The target was mitochondrial 5-demethoxyubiquinone hydroxylase: MLAFRPQSAPLRLLTRSVSSKCKIEEIIRVDHAGELGADVIYAGQMAVLGSTSKGPIIKHMWDQEKGHRAKFEELIRKHRVRPTVMTPIWKVAGFALGAGTALLGDKAAMACTVAVETVIVDHYNDQLRELMEDPEANKELLETITRFRDEEQEHHDCGIDHGAEQAPFYKALTEAIKLGCKGAIAISKVI

The starting design was a 63-residue minibinder: MEEDEEKEEIKELLRNIYEMFMRVLFDDDDDDDDDYYDYYDIYYKMNLRIAEAFERFFQSVMQ

Folding the sequences together gives this model.
């Protein structure tokens, strides 16, 4: 109710646009960390399940995440963004998560995928809403993040189709993973 | 007999994990952005320490 445009705020409400250089750099940094994390999670799953019947499915999703990561590495160079200092830690944590859940079984690996992709899709949707405040200034990020969000949703649905919900302790497992992912995103926004 | 085959399968799995982990740790070293040299030097040094710790762990397990 208080969000009425003329009475509660100056005409310069457009200055709340996400297009500011500082905000753009934060988005690129945190999304790079997220895509790097997803890349190494799938690498961990491939190390364990790559020779199984789930190998081709995991490889497909991993190849898409490599493409996502490469795009944000390109954006890091273009915008001269410092990658998060947590990069080595996210590599270890992501690989351990991917390999660890895969060692518990292919259904636990799929549950890991579902949990991670749920957090990433929600995260990208939040960013898209912010970026829509200035669509012309944010066109490249809007197009990139929209496409990647849709592909992450496909990974989520793939995990469900391949037995994620039948993992032992599925709810507890996915909630723990989601909490960790949200924490990693929050840390990567700051450092 | 069957225990020996299971142990060899476990050792092969652990080797796959080790090899993939080392690939993950160092495969992004093709970054050509010299403007951020200080950050990448820190990452590289941390990656080396992580690799050394994991290699010692792996050698211990493969006994």
């Amino acid at each position: 109710m208080l969000a009425f445009r003329p009475q509660s705020a100056p005409l310069r409400l457009l200055t709340r646009s996400v297009s500011s250089k500082c905000k753009i750099e934060e988005i690129i940094r945190v999304d790079h960390a997220g895509e790097l994390g997803a890349d190494v999670i799938y690498a961990g799953q491939m190390a364990v399940l790559g020779s199984t019947s789930k190998g081709p499915i995991i490889k497909h999703m991993w190849d898409q995440e490599k493409g996502h990561r490469a795009k944000f590495e390109e954006l890091i160079r273009k915008h001269r963004v410092r990658p998060t200092v947590m990069t080595p830690i996210w590599k270890v944590a992501g690989f351990a998560l991917g390999a660890g859940t895969a060692l518990l079984g292919d259904k636990a690996a799929m549950a890991c995928t579902v949990a991670v992709e749920t957090v990433i899709v929600d995260h990208y949707n939040d960013q898209l809403r912010e970026l829509m405040e200035d669509p012309e200034a944010n066109k490249e990020l809007l197009e990139t993040i929209t496409r990647f969000r849709d592909e992450e949703q496909e990974h989520h649905d793939c995990g469900i189709d391949h037995g994620a919900e039948q993992a032992p302790f599925y709810k507890a497992l996915t909630e723990a993973i989601k909490l960790g992912c949200k924490g990693a995103i929050a840390i990567s926004k700051v450092i | 007999m069957e225990e020996d085959e299971e142990k060899e399968e476990i050792k092969e799995l652990l080797r796959n994990i080790y090899e993939m982990f080392m690939r993950v740790l160092f495969d992004d070293d093709d970054d050509d952005d010299d403007d951020y040299y200080d950050y990448y030097d820190i990452y590289y040094k941390m990656n080396l320490r992580i690799a050394e710790a994991f290699e010692r762990f792996f050698q211990s397990v493969m006994q």

The site was mostly helical. The binder's first helix laid Leu13, Ile17, Met20, Phe21 and Val24 against a hydrophobic surface that included target Val40, Val48, Val92, Phe95 and Leu103. An aspartate-rich binder loop then passed target Arg69 and Lys91, and the second helix followed the target from Arg82 to Val92. Every structure and outcome described here was computed rather than measured. Each variant was compared with its parent sequence, the best design up to that point.

The binder with Ile17Trp was predicted to be far weaker than the parent sequence. Ile17 had nestled among target Val48, Phe95 and Leu103, whereas the variant could not be placed reliably on the target. The indole ring was probably too bulky for that space, and isoleucine stayed.

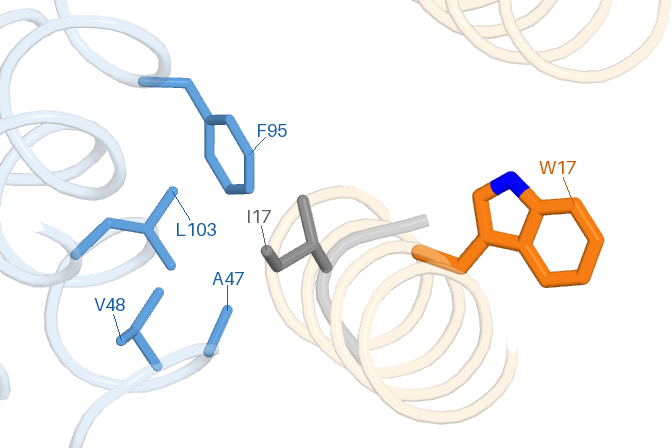
Ile17Trp overlaid on the earlier pose near target Val48, Phe95 and Leu103, with the old side chain gray, the new one orange and target residues blue. In every panel, a dashed line is a polar contact in that particular model; a bond that most other predictions lack is treated as absent in the text.

Leu25Gln was flagged as probably binding more loosely than the parent sequence. Glutamine kept the backbone hydrogen bond to target Lys91, packed against that residue and added a hydrogen bond to the backbone of target Pro88. Elsewhere, binder Ile17 lost target Leu103, and binder Tyr43 exchanged its contacts with target Thr84 and Val85 for a hydrogen bond to Lys91. These shifts may have outweighed the local gains, and Leu25 was retained.

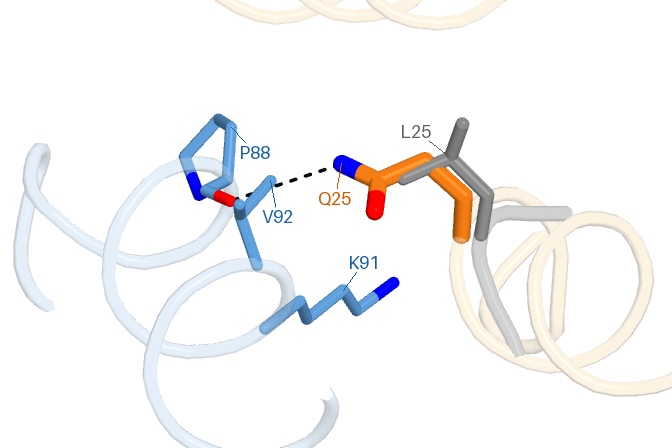
Leu25Gln beside target Pro88, Lys91 and Val92.

Against the parent sequence, Ile42Tyr was predicted to make a better binder. Ile42, on the second helix, had made no consistent contact, but the longer tyrosine reached target Val85. Covering this nonpolar side chain with an aromatic ring plausibly extended the interface. The substitution was carried forward.

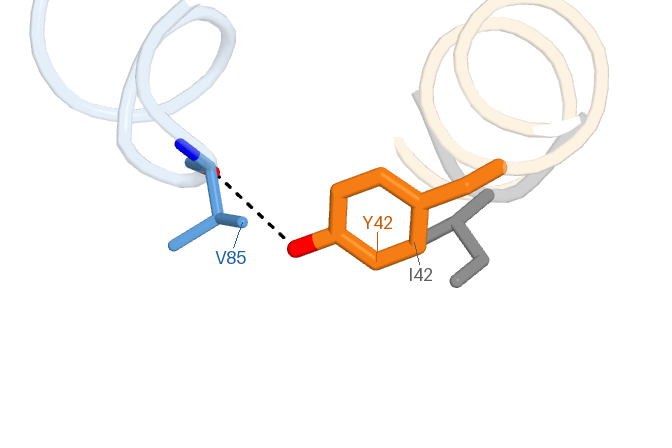
Ile42Tyr beside target Val85.

With Val24Asp and Tyr36Phe together, the modelled interaction was severely undermined. Binder Val24 had touched target Val40, Lys91 and Phe95, while Tyr36, in the binder loop, had no persistent partner in this parent. No dependable pose emerged. Burying a charge at position 24 was the likelier cause, although this variant could not separate the two substitutions. Both were dropped.

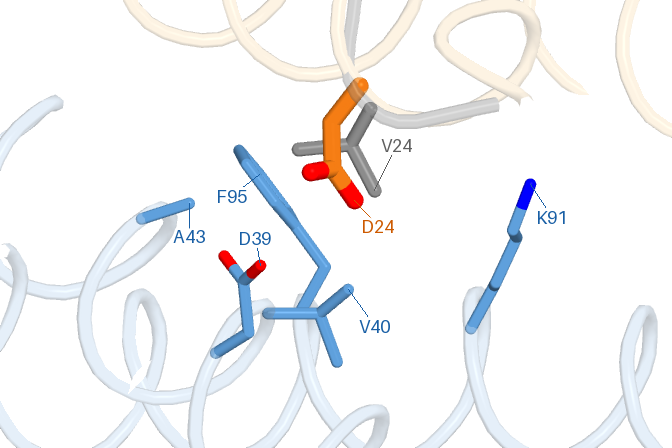
Val24Asp with target Asp39, Val40, Ala43, Lys91 and Phe95.

The Phe21Met variant came out as a weaker predicted binder than the parent sequence. Methionine touched the same target residues, Val92 and Phe95, but binder Leu25 lost its backbone hydrogen bond to target Lys91, and binder Asp27 lost a salt bridge to target Arg69. A rigid ring may have seated the helix and adjoining loop better than a flexible chain did. Phe21 remained.

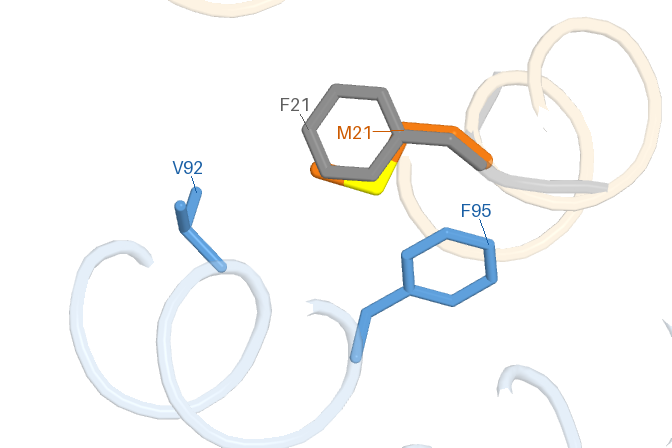
Phe21Met next to target Val92 and Phe95.

Asn16Arg with Asp30Tyr was computed to be probably tighter than the parent sequence. Asn16 had only grazed target Ala47, whereas the longer arginine hydrogen-bonded to its backbone. Tyr30 formed a hydrogen bond to target His32, where aspartate had had no regular partner. Binder Tyr36 also gained contact with target Arg80, while binder Leu13 lost target Val48. Either substitution could have supplied the benefit, and both were carried forward.

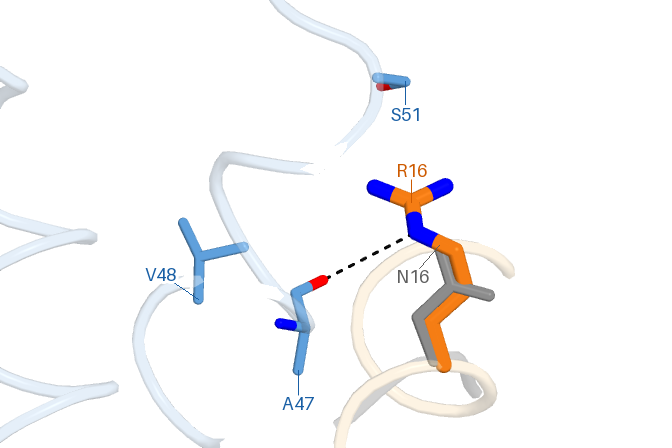
Asn16Arg near target Ala47, Val48 and Ser51.

Relative to the new parent sequence, Asp27Tyr was predicted to leave a poorer binder. Asp27 had sat close to the like charge of target Asp39, but it had also formed salt bridges with target Arg69 and Lys91. Tyrosine leaned on Arg69 and made a backbone hydrogen bond to Lys91. The lost attraction apparently mattered more than the relieved repulsion, and aspartate was kept.

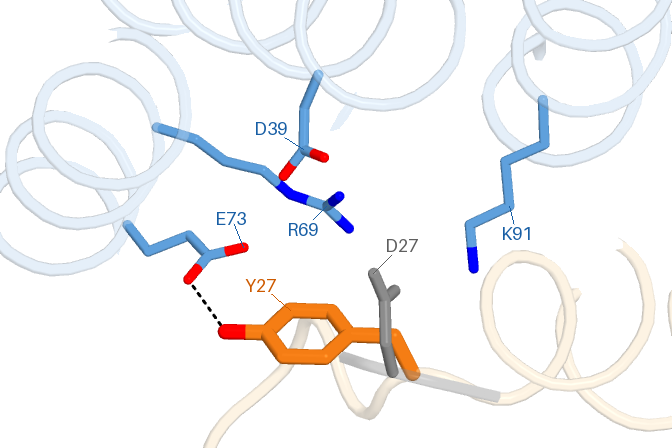
Asp27Tyr among target Asp39, Arg69, Glu73 and Lys91.

Asp35Arg and Tyr43His together left the predicted strength of the interaction essentially undisturbed. Arg35 packed against target Arg80, replacing a salt bridge with neighbouring positive charges. His43 preserved the tyrosine's hydrogen bond to the target Thr84 backbone and its contact with Pro88, gaining Thr87 but losing Pro83 and Val85. Binder Tyr39 took over from Tyr42 against target Val85. New packing may have offset the losses, but neither substitution was adopted.

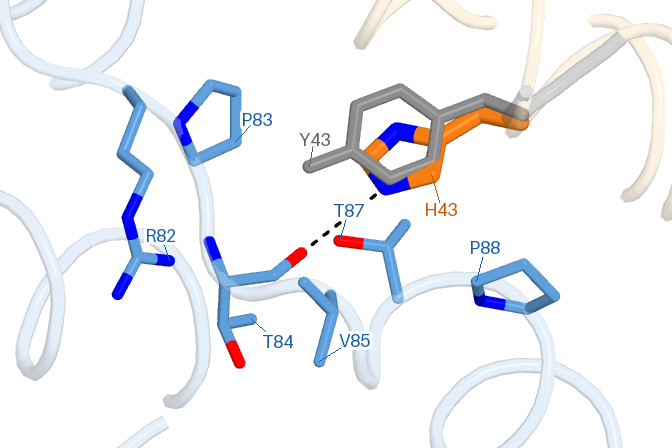
Tyr43His alongside target Pro83, Thr84, Val85, Thr87 and Pro88.

The binder carrying Leu25Tyr and Tyr43Trp was modelled as much weaker than the parent sequence. Tyr25 kept its backbone hydrogen bond and added packing against target Pro88 and Lys91. Trp43 still touched target Val85 and Pro88 but lacked the tyrosine's hydrogen bonds to the Pro83 and Thr84 backbone. Target Lys91 also lost its hydrogen bond with binder Val24 and its salt bridge with binder Asp27. The larger rings may have displaced these polar contacts, though neither could be blamed alone. Both were discarded.

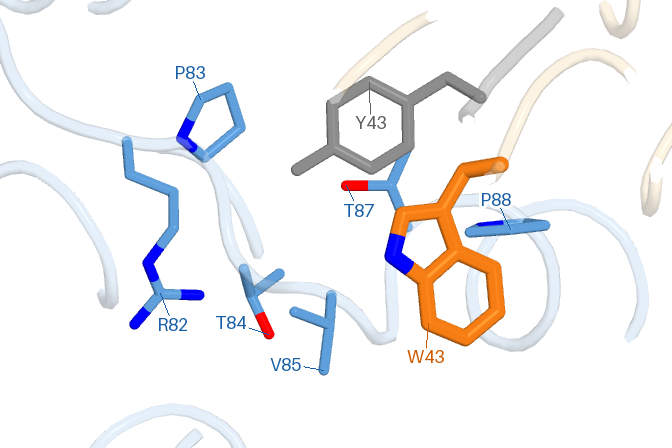
Tyr43Trp alongside target Pro83, Thr84, Val85, Thr87 and Pro88.

Val24Asp alone was flagged as probably far looser than the parent sequence. Valine had rested against target Val40 and Phe95, and again the aspartate variant found no reliable placement. This substitution was therefore damaging even without Tyr36Phe. A carboxylate is costly to remove from water, and this nonpolar patch presumably offered little in return. Val24 stayed.

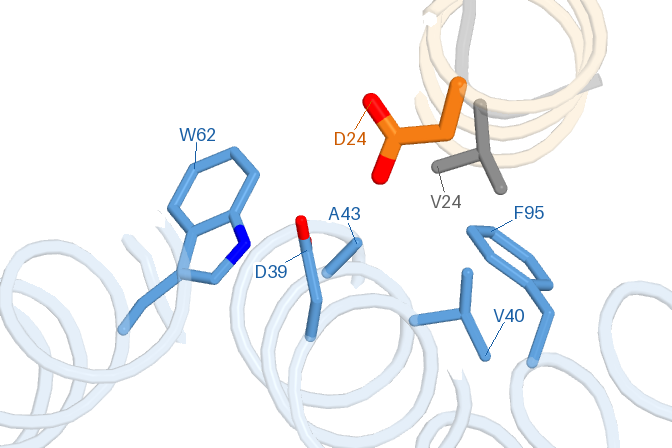
Val24Asp with target Asp39, Val40, Ala43, Trp62 and Phe95.

Compared with the parent sequence, Asp29Pro was predicted to improve binding. Asp29 had placed a negative charge near target Glu73, and proline packed against that residue instead. Binder Asp34 gained a salt bridge to target Arg77 and binder Leu13 regained target Val48, although binder Tyr43 lost hold of target Pro83. Removing the repulsion probably helped, and proline may also have stiffened the loop. The substitution was carried forward.

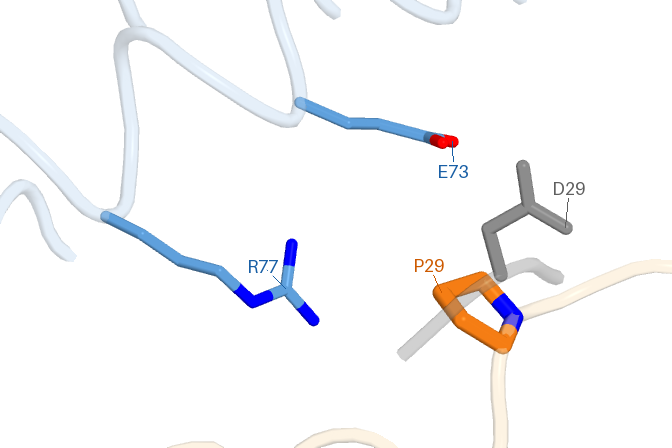
Asp29Pro near target Glu73 and Arg77.

With Leu13Met and Arg16Lys, the computed interaction was about as strong as before. Methionine touched target Val48 as leucine had, while lysine traded the arginine's hydrogen bond to the target Ala47 backbone for one to Ser51. Both substitutions conserved the side chain's character, which probably explains the even result. The parent sequence was retained.

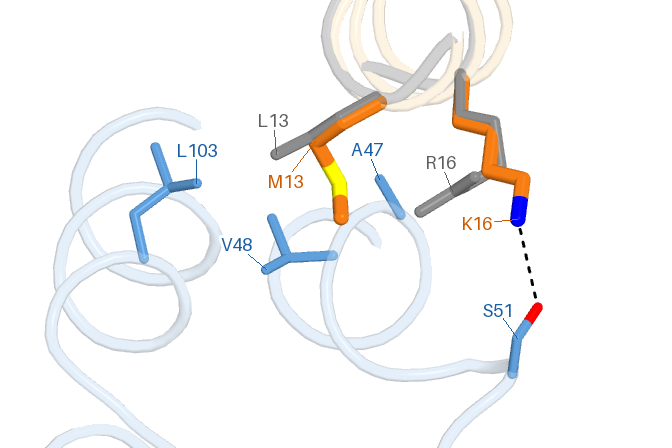
Leu13Met and Arg16Lys with target Ala47, Val48, Ser51 and Leu103.

The binder with Ile17Met was predicted to be weaker than the parent sequence. Methionine kept target Val48 and Leu103 but lost Phe95. The salt bridge from binder Asp34 to target Arg77 also disappeared, although binder Tyr43 recovered contacts with target Pro83 and Val85. Together with the tryptophan result, this suggested that the pocket favored isoleucine's compact, branched shape over hydrophobicity alone. Ile17 was kept.

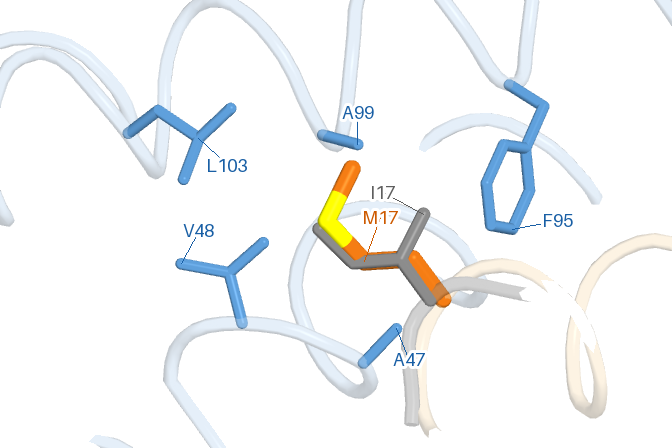
Ile17Met among target Val48, Phe95, Ala99 and Leu103.

Asp27Tyr, now made alongside Pro29, was flagged as probably much looser than the parent sequence. Tyrosine packed against target Arg69 and Glu73 and hydrogen-bonded to the latter, while binder Tyr30 gained target Ile76 and Arg77. However, binder positions 27 and 28 both lost their salt bridges to target Arg69 and Lys91, and binder Asp34 lost its bridge to Arg77. The added contacts seemingly could not replace this charge network, and the substitution was rejected.

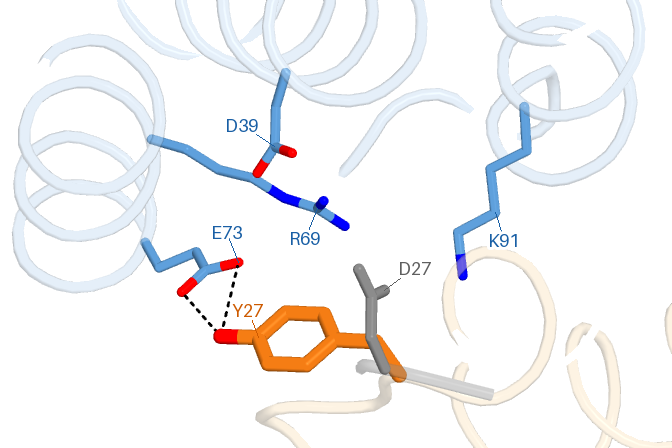
Asp27Tyr with target Asp39, Arg69, Glu73 and Lys91.

Against the parent sequence, Asp35Tyr was predicted to leave binding roughly unchanged. Asp35 had only brushed target Arg80 in this parent, and tyrosine merely skimmed Arg80, Val81 and Arg82. Binder Asp31 replaced Asp34 as the partner of target Arg77, and binder Asp33 paired with Arg80. Position 35 appeared peripheral, with neighbouring aspartates able to supply charge. The substitution was not kept.

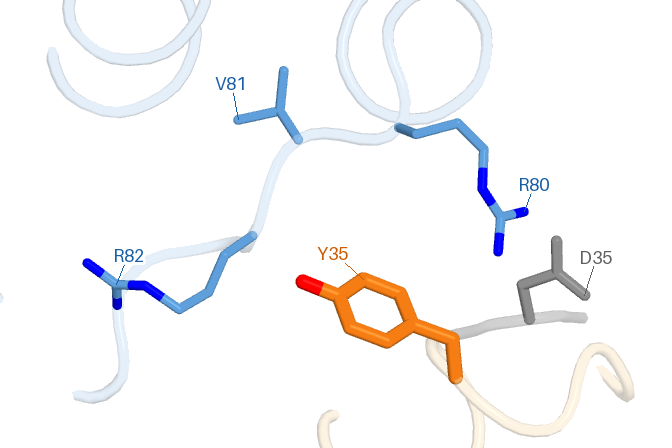
Asp35Tyr near target Arg80, Val81 and Arg82, with the old binder overlaid on the new pose.

The best design combined Asn16Arg, Asp29Pro, Asp30Tyr and Ile42Tyr, had a confidently modelled interface and was predicted to bind far better than the start: MEEDEEKEEIKELLRRIYEMFMRVLFDDPYDDDDDYYDYYDYYYKMNLRIAEAFERFFQSVMQ

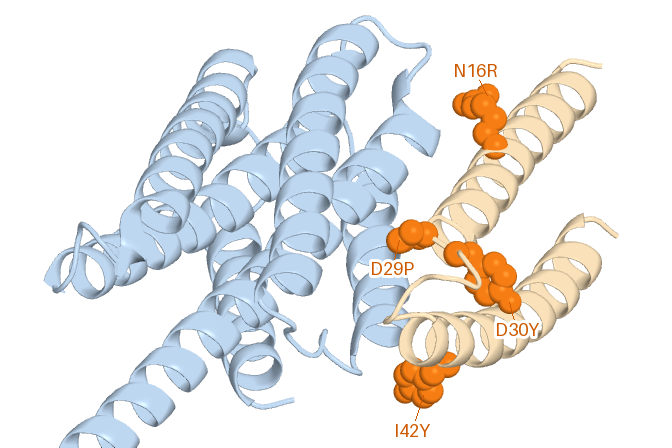
The whole final complex, with the target pale blue, the binder pale orange and side chains that differ from the start as orange spheres.

Overall, the predictions favored closely fitted hydrophobic side chains on the binder's first helix: branched Ile17, aromatic Phe21 and small, nonpolar Val24, alongside Met20, which was never varied. Leucine was preferred to glutamine at 25. At the edge, position 13 accepted leucine or methionine, and 16 a long hydrogen-bond donor, either arginine or lysine. In the binder loop, they favored aspartate at 27, joining Asp28 opposite target Arg69 and Lys91, but proline at 29 beside target Glu73. Tyr30 was favored only as a pair with Arg16, and its bond to target His32 did not persist in the final model. On the second helix, the preferred design placed Tyr42 against target Val85 and kept Tyr43 hydrogen-bonded to the target backbone. The predictions argued against a negative charge at 24, extra bulk at 17, flexible methionine at 17 or 21, and new packing bought at the expense of the salt bridges to target Arg69 and Lys91.